# Mutations in a minibinder against an Arthrobacter protein

The target is the Activator of Hsp90 ATPase homologue 1/2-like C-terminal domain-containing protein from Arthrobacter.

Target sequence: MDDELPDDGEDFLHMVRDLPSGPSAIYSAWIDLAGITAWWGAEGFIVPPDRVSANQHEGGDYQACMVNTVTGDEVWWGGEYRILDPPRQFEVTQQWRHADGSPAGPVRVINVMLEPLQIPEDEAITRMTFREGPFSEDKLLRGHEATWNQSFSRLAGYLARRGGRQ

Starting binder: SSLAAIVFEALFTLEALVDDVEDPDVRELALDIIFELRRGSVDDPEDSRRVRRKLERFLEAADPDEDFSREFRRLKREMFG

A model of the two together, with the target as the first chain:
Amino acid sequence: MDDELPDDGEDFLHMVRDLPSGPSAIYSAWIDLAGITAWWGAEGFIVPPDRVSANQHEGGDYQACMVNTVTGDEVWWGGEYRILDPPRQFEVTQQWRHADGSPAGPVRVINVMLEPLQIPEDEAITRMTFREGPFSEDKLLRGHEATWNQSFSRLAGYLARRGGRQ
Amino acid sequence: SSLAAIVFEALFTLEALVDDVEDPDVRELALDIIFELRRGSVDDPEDSRRVRRKLERFLEAADPDEDFSREFRRLKREMFG
Repeated sequence: MDDELPDDGEDFLHMVRDLPSGPSAIYSAWIDLAGITAWWGAEGFIVPPDRVSANQHEGGDYQACMVNTVTGDEVWWGGEYRILDPPRQFEVTQQWRHADGSPAGPVRVINVMLEPLQIPEDEAITRMTFREGPFSEDKLLRGHEATWNQSFSRLAGYLARRGGRQ
Repeated sequence: SSLAAIVFEALFTLEALVDDVEDPDVRELALDIIFELRRGSVDDPEDSRRVRRKLERFLEAADPDEDFSREFRRLKREMFG
């Protein structure tokens, strides 16, 4: 009997945010090069646009690099687009990589679902449901959760600066 | 595998665990290591020596059976053998 708990054999991080933007704007913030370079990086890192490669179709590969602004250390990651269903949903794989694109860590899945909420017409609000996993240990999951909480604050700022574009 | 990516991902775990450290002197050592990892280059020998020394000091002071101690020990092994 499937009980649908996140830790029934695998641990998945599950986060929900209600964002004051339409689903198309949030989808674009995740997928478009401008978003990838603007808000995807961790604190203390930048994502140089010339180090992003993305074949944006189902089955396409993507790769990016974040560069430590103090040390210049490079952290590469990438994966494959599994689902591209704008503006409602996307799913990618993600793993650390060496600069030549070869694997350097375990593969995780990131899935984002965007549900418009019913509210006054002049104020779009979208429920973003974020899932990431599997995690082999709860402590790694908790660390990712803390990091994503901070990243989603940056996402909200990015969306505000762009005026909530579709 | 890339040492920078190993260190970067380990930081997620270490930062989550540091709040569980009850001994304030041990917690301060852990935070200092986390700070050094965030600001130092894995490829710079001087930065690496500082991290190694701080890891050794922390592991001498910390309870070896705690989850955070095991993670710092794993990180030391990954970085320095």

All structures and outcomes here are computed by a predictive model, and none has been confirmed by experiment.

1. What happens when the starting binder has valine in place of Glu9 and leucine in place of Gly40? Prediction: the modelled interaction gets weaker. Glu9, on the binder's first helix, packs against and hydrogen-bonds to target Trp96 and forms a salt bridge with target Arg108. Binder Gly40, in a loop, only grazes the target. The mutant cannot be placed reliably. Valine can make neither polar bond, a plausible cause, but the leucine may contribute too.

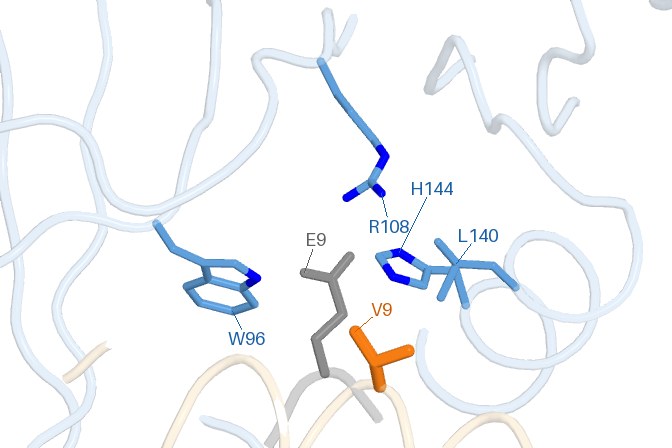
Valine (orange) in place of binder Glu9 (gray), overlaid on the earlier pose, with target Trp96, Arg108, Leu140 and His144 in blue. Throughout, dashed lines are the polar contacts of just the one model drawn; the text counts only contacts that most of the models share.

2. What does tyrosine in place of Thr13 do to the binder? Prediction: this mutant is expected to be a weaker binder than the start. Thr13, on the first helix, rests against target Lys139, while the mutant has no dependable binding pose. The much larger aromatic ring may not fit where threonine sits.

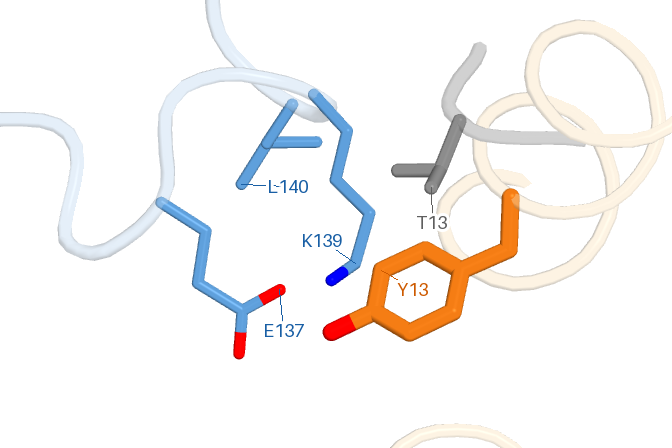
Tyrosine in place of binder Thr13, overlaid on the earlier pose, with target Glu137, Lys139 and Leu140.

3. How does the binder fare with phenylalanine in place of Leu17 and isoleucine in place of Arg38? Prediction: the pair is inferior by the score. Leu17, on the first helix, also lies against target Lys139, and Arg38, on the second, has a backbone hydrogen bond to target Asn68. The mutant's position on the target is uncertain, so neither mutation can be singled out.

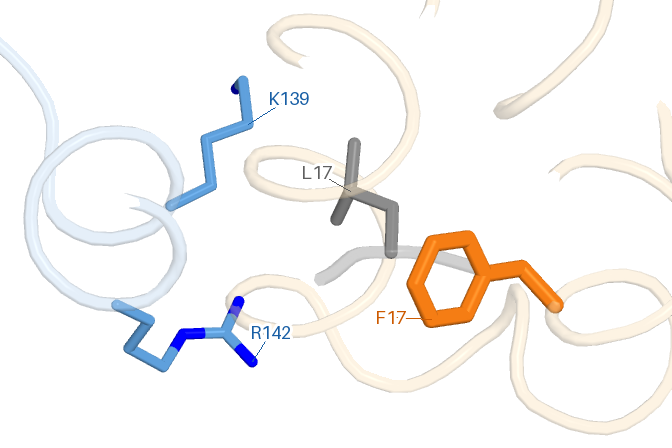
Phenylalanine in place of binder Leu17, overlaid on the earlier pose, with target Lys139 and Arg142.

4. What about tryptophan in place of Phe8 and serine in place of Phe12, both on the binder's first helix? Prediction: together they are expected to weaken binding. Phe8 sits in a hydrophobic patch formed by target Ala42, Phe45, Met66, Val75 and Trp96, and Phe12 covers target Gly143, His144 and Thr147. No convincing complex emerges for the mutant. Tryptophan may crowd the first site, serine may leave the second bare, or both.

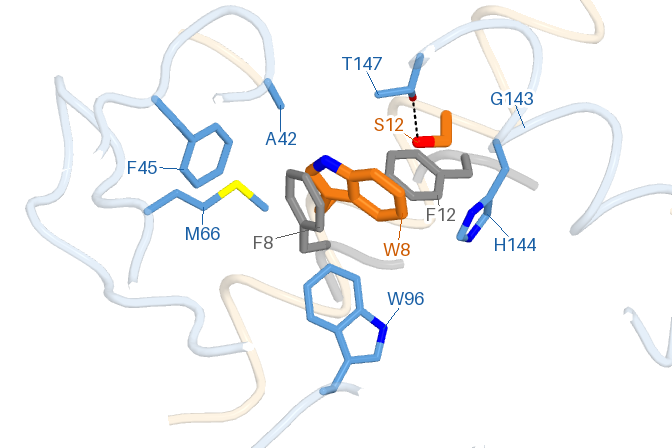
Tryptophan and serine in place of binder Phe8 and Phe12, with target residues including Phe45, Trp96, Gly143 and His144.

5. What follows from tyrosine in place of Val42, in a binder loop? Prediction: the computed effect is negative, and the starting design remains the current lead. Val42 has a backbone hydrogen bond to target Asp73. Tyrosine could in principle keep such a bond, so this contact does not explain why the mutant lacks a reliable pose.

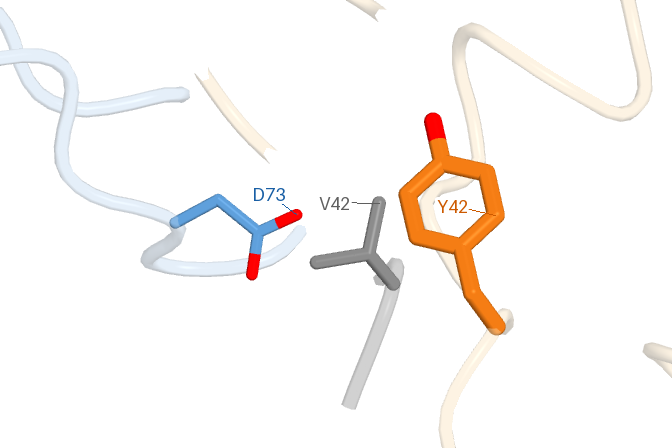
Tyrosine in place of binder Val42, with target Asp73.

6. How does the binder respond to isoleucine in place of Phe12? Prediction: the modelled interaction gets much stronger, and this mutant becomes the current lead. Isoleucine keeps the packing against target Gly143 and His144 but gives up Thr147. Elsewhere, binder Glu9 now meets target Leu140, and binder Arg38 hydrogen-bonds to the backbone of target Glu43. A more compact hydrophobic side chain probably lets the binder settle better against the target helix, where glycine leaves room for a close approach.

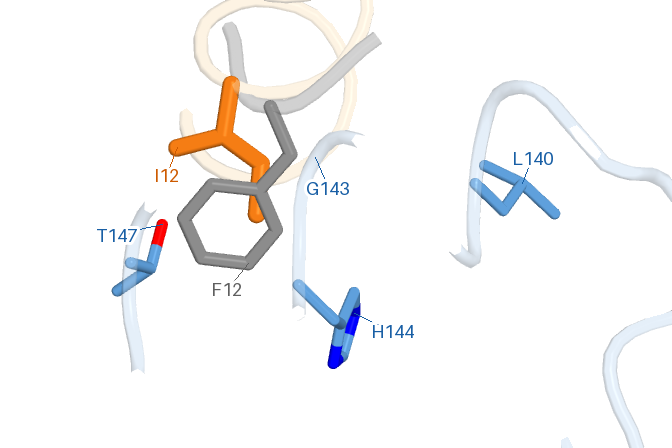
Isoleucine in place of binder Phe12, with target Leu140, Gly143, His144 and Thr147.

7. What if the current lead has tyrosine in place of Glu9 and histidine in place of Arg39? Prediction: a far weaker binder is expected. In the current lead, Glu9 hydrogen-bonds to target Trp96 and His144 and pairs with Arg108, whereas binder Arg39, on the second helix, only brushes target Val70 and Thr71. The mutant has no trustworthy pose. Losing the glutamate seems the likelier cause, though the two mutations are not separated.

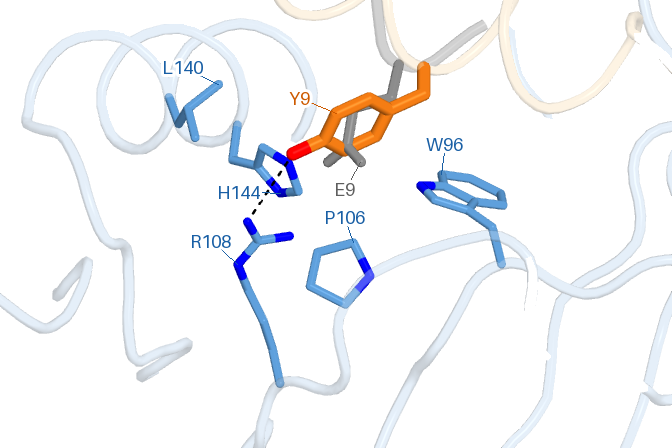
Tyrosine in place of binder Glu9, with target Trp96, Pro106, Arg108, Leu140 and His144.

8. At the same binder positions, what do asparagine in place of Glu9 and tyrosine in place of Arg39 do? Prediction: the mutant is far inferior by the score. The binder takes a different pose, with Asn9 hydrogen-bonded to target Asp73 and Tyr39 against target Ala146. Asparagine is shorter than glutamate and uncharged, so it may be unable to hold the original site, although the tyrosine could also drive the move.

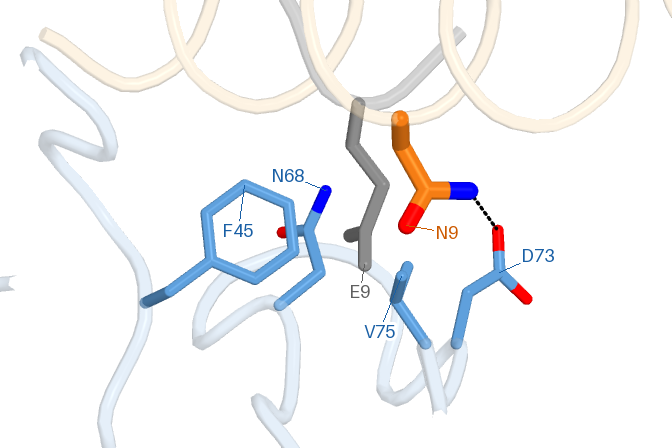
Asparagine in place of binder Glu9, with the old binder overlaid on the new pose beside target Phe45, Asn68, Asp73 and Val75.

9. What is the effect of glycine in place of Ala4, early in the binder's first helix? Prediction: modelled binding is about the same, and the current lead keeps alanine. Either residue makes only glancing contact with target Glu74 and Val75, which suggests that the methyl group adds little to the interface.

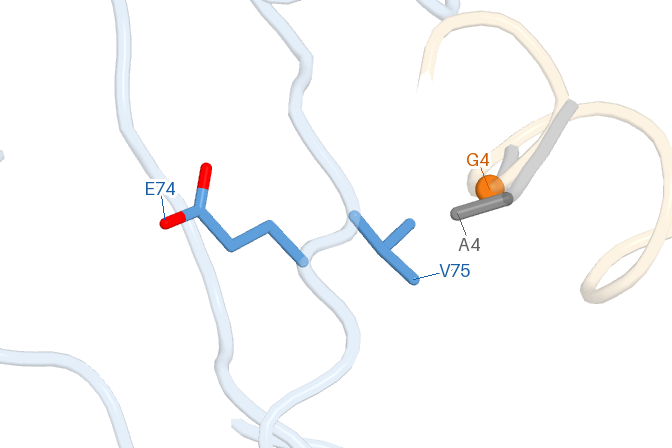
Glycine in place of binder Ala4, with target Glu74 and Val75.

10. How does the binder fare with aspartate in place of Phe8? Prediction: this mutation is expected to weaken binding greatly. The aromatic ring that lies among target Phe45, Met66, Trp96 and their neighbours is gone, and the mutant cannot be positioned with confidence. A short, charged side chain probably both underfills this hydrophobic patch and pays a price for leaving water.

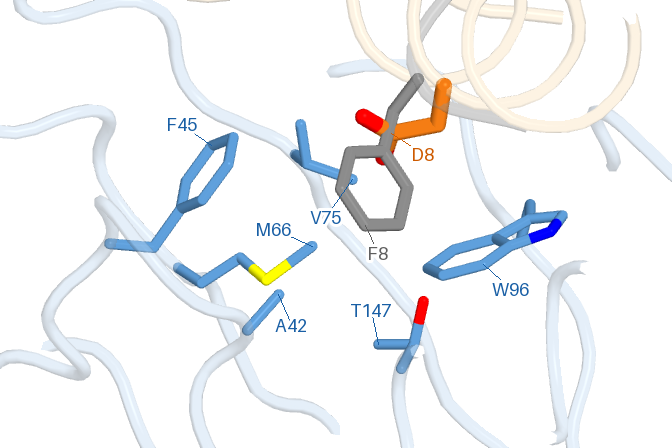
Aspartate in place of binder Phe8, overlaid on the earlier pose, with target residues including Phe45, Met66, Val75 and Trp96.

11. What happens to the binder with serine in place of Gly40 and glutamate in place of Arg70? Prediction: the computed effect is positive, and both mutations pass into the current lead. Serine, like glycine, only skims target Thr71 and Asp73. Position 70, on the binder's fourth helix, has no consistent target contact before or after. The contacts do not explain the gain or show which mutation provides it.

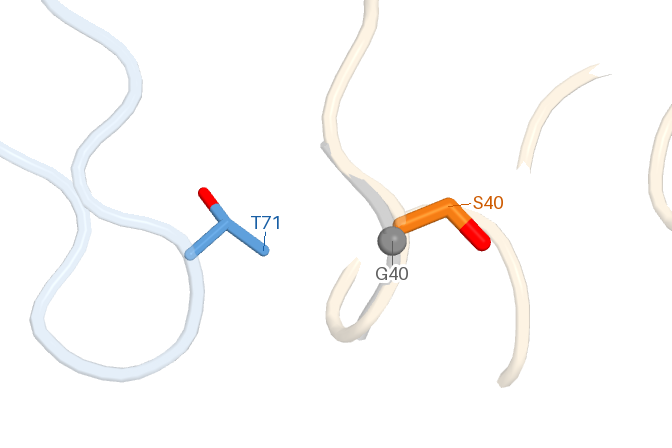
Serine in place of binder Gly40, with target Thr71.

12. What does serine in place of the binder's new Glu70 do? Prediction: the mutant is about level by the score, so glutamate stays. Ser70 makes a hydrogen bond to target Lys139, where glutamate has no steady partner. An added bond therefore need not improve a design, and a negative charge here appears dispensable.

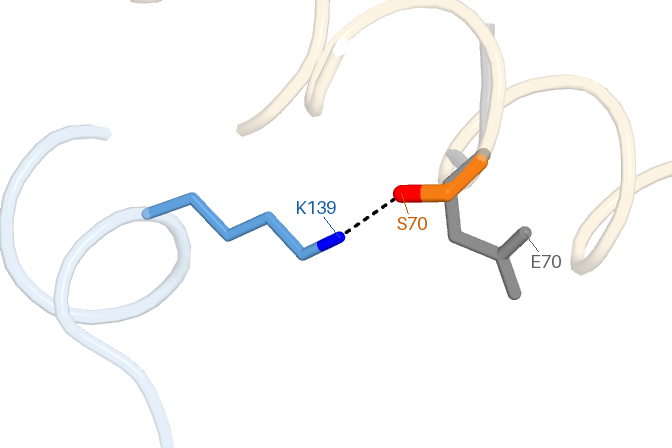
Serine in place of binder Glu70, with target Lys139.

13. What about asparagine in place of Ile12 in the binder? Prediction: the modelled interaction gets much weaker. Asparagine still touches target Gly143 and adds a hydrogen bond to Thr147, but the packing against His144 is lost, as is the bond from binder Arg38 to target Glu43. The two side chains are similar in size, which suggests that this site favors a nonpolar surface over an amide.

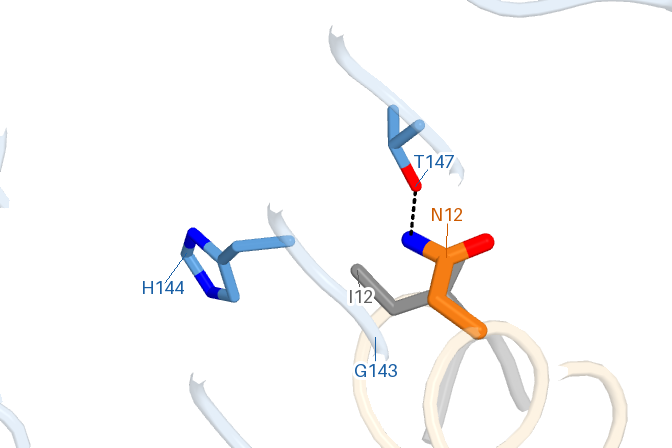
Asparagine in place of binder Ile12, with target Gly143, His144 and Thr147.

14. How does the binder respond to valine in place of Ala16 and arginine in place of Ser48? Prediction: the mutant is expected to be a stronger binder, and it becomes the current lead. On the first helix, Ala16 packs against target Arg142 and has a backbone hydrogen bond to it, while valine keeps only the packing. Position 48, on the third helix, has no lasting target contact in either form. Valine may cover more of the nonpolar stem of Arg142, but an indirect contribution from binder Arg48 cannot be excluded.

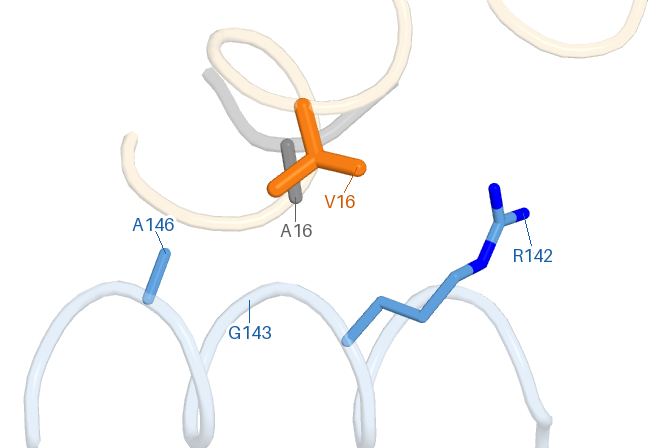
Valine in place of binder Ala16, with target Arg142, Gly143 and Ala146.

15. What follows from valine in place of the binder's Ile12? Prediction: the computed effect is negative, and isoleucine stays. Valine is also branched and hydrophobic, but it is one carbon smaller, and it keeps the contact with target Gly143 while losing His144. Isoleucine's extra reach seems to matter.

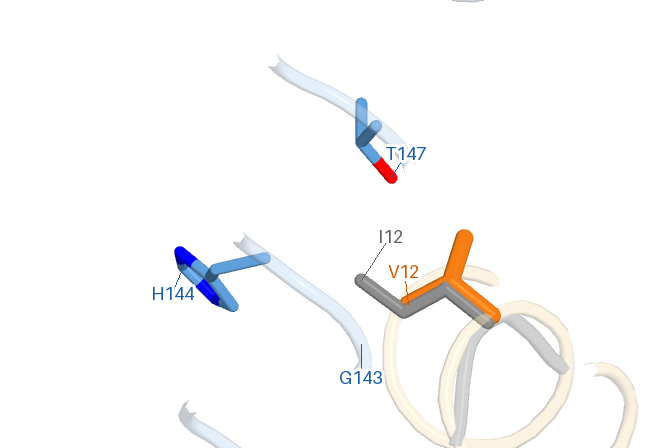
Valine in place of binder Ile12, with target Gly143, His144 and Thr147.

16. What if the binder has leucine in place of Arg38 and glutamine in place of Ser40? Prediction: the pair is expected to weaken binding sharply. In the current lead, Arg38 makes only light contact with target Glu43, Asn68, Val70 and Thr71, as Ser40 does with target Thr71 and Asp73. The mutant has no reliable pose, and such faint contacts do not account for so large a loss.

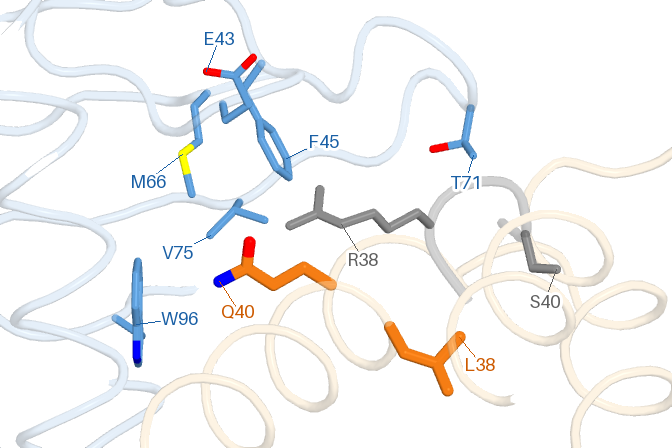
Leucine and glutamine in place of binder Arg38 and Ser40, overlaid on the earlier pose, with target residues including Glu43, Phe45 and Thr71.

17. What do histidine in place of Ser2 and tryptophan in place of Glu9 do on the binder's first helix? Prediction: the mutant is far inferior by the score. His2 packs against target His98 and Ala104, which serine hardly reaches, and binder Ala4 gains contact with target Asp73. Trp9 lies against target Trp96 and His144 but lacks glutamate's hydrogen bonds and salt bridge. Binder Ala5 also loses target Trp96, and binder Ile12 loses target His144. The bulky ring may displace the helix, though its effect is not isolated from the histidine's.

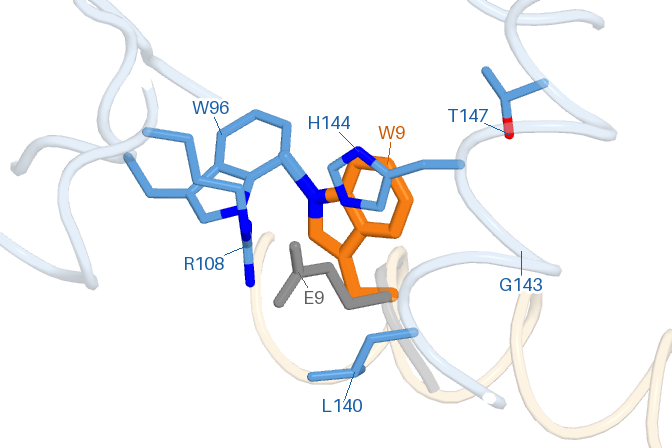
Tryptophan in place of binder Glu9, with target residues including Trp96, Arg108, Leu140 and His144.

The best design overall is mutant 14, which has a confidently modelled interface and is predicted to bind far more strongly than the start. It carries isoleucine in place of Phe12, valine in place of Ala16, serine in place of Gly40, arginine in place of Ser48 and glutamate in place of Arg70.

Final binder: SSLAAIVFEALITLEVLVDDVEDPDVRELALDIIFELRRSSVDDPEDRRRVRRKLERFLEAADPDEDFSEEFRRLKREMFG

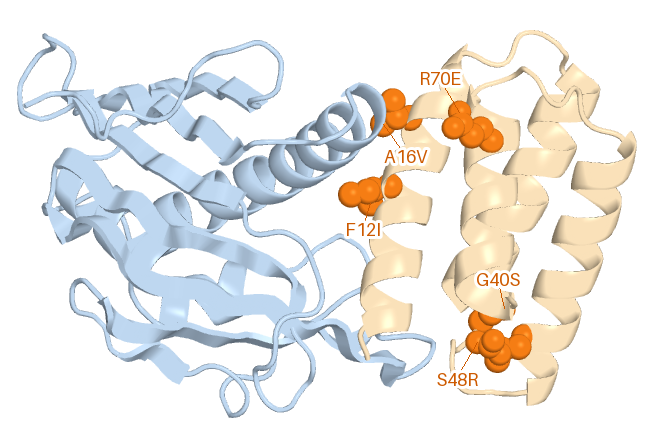
The final complex, with the target pale blue, the binder pale orange and the side chains that differ from the start as orange spheres.

The predictions favor an interface carried by the binder's first helix. Position 8 suits phenylalanine, set among target Ala42, Phe45, Met66 and Trp96. Position 9 suits glutamate, which bonds to target Trp96, His144 and Arg108. Position 12 does best with isoleucine, a medium-sized hydrophobic residue that spans target Gly143 and His144. Further along, binder Thr13 and Leu17 rest against target Lys139, and binder Val16, favored as part of a pair, meets target Arg142.

Polar contacts surround this core in the final model. Binder Ser41 and Val42 hydrogen-bond to target Asp73. Binder Glu70 and Glu71 form salt bridges with target Lys139, and binder Arg74 with target Glu137, although serine at position 70 does about as well in the earlier design where it is tried.

The predictions argue against aspartate at binder position 8, against an aromatic, polar or smaller residue at 12, and against tyrosine at 13 or 42. Every mutant that replaces binder Glu9 or Arg38 also has weaker predicted binding, always alongside a second mutation, so keeping both is the cautious choice.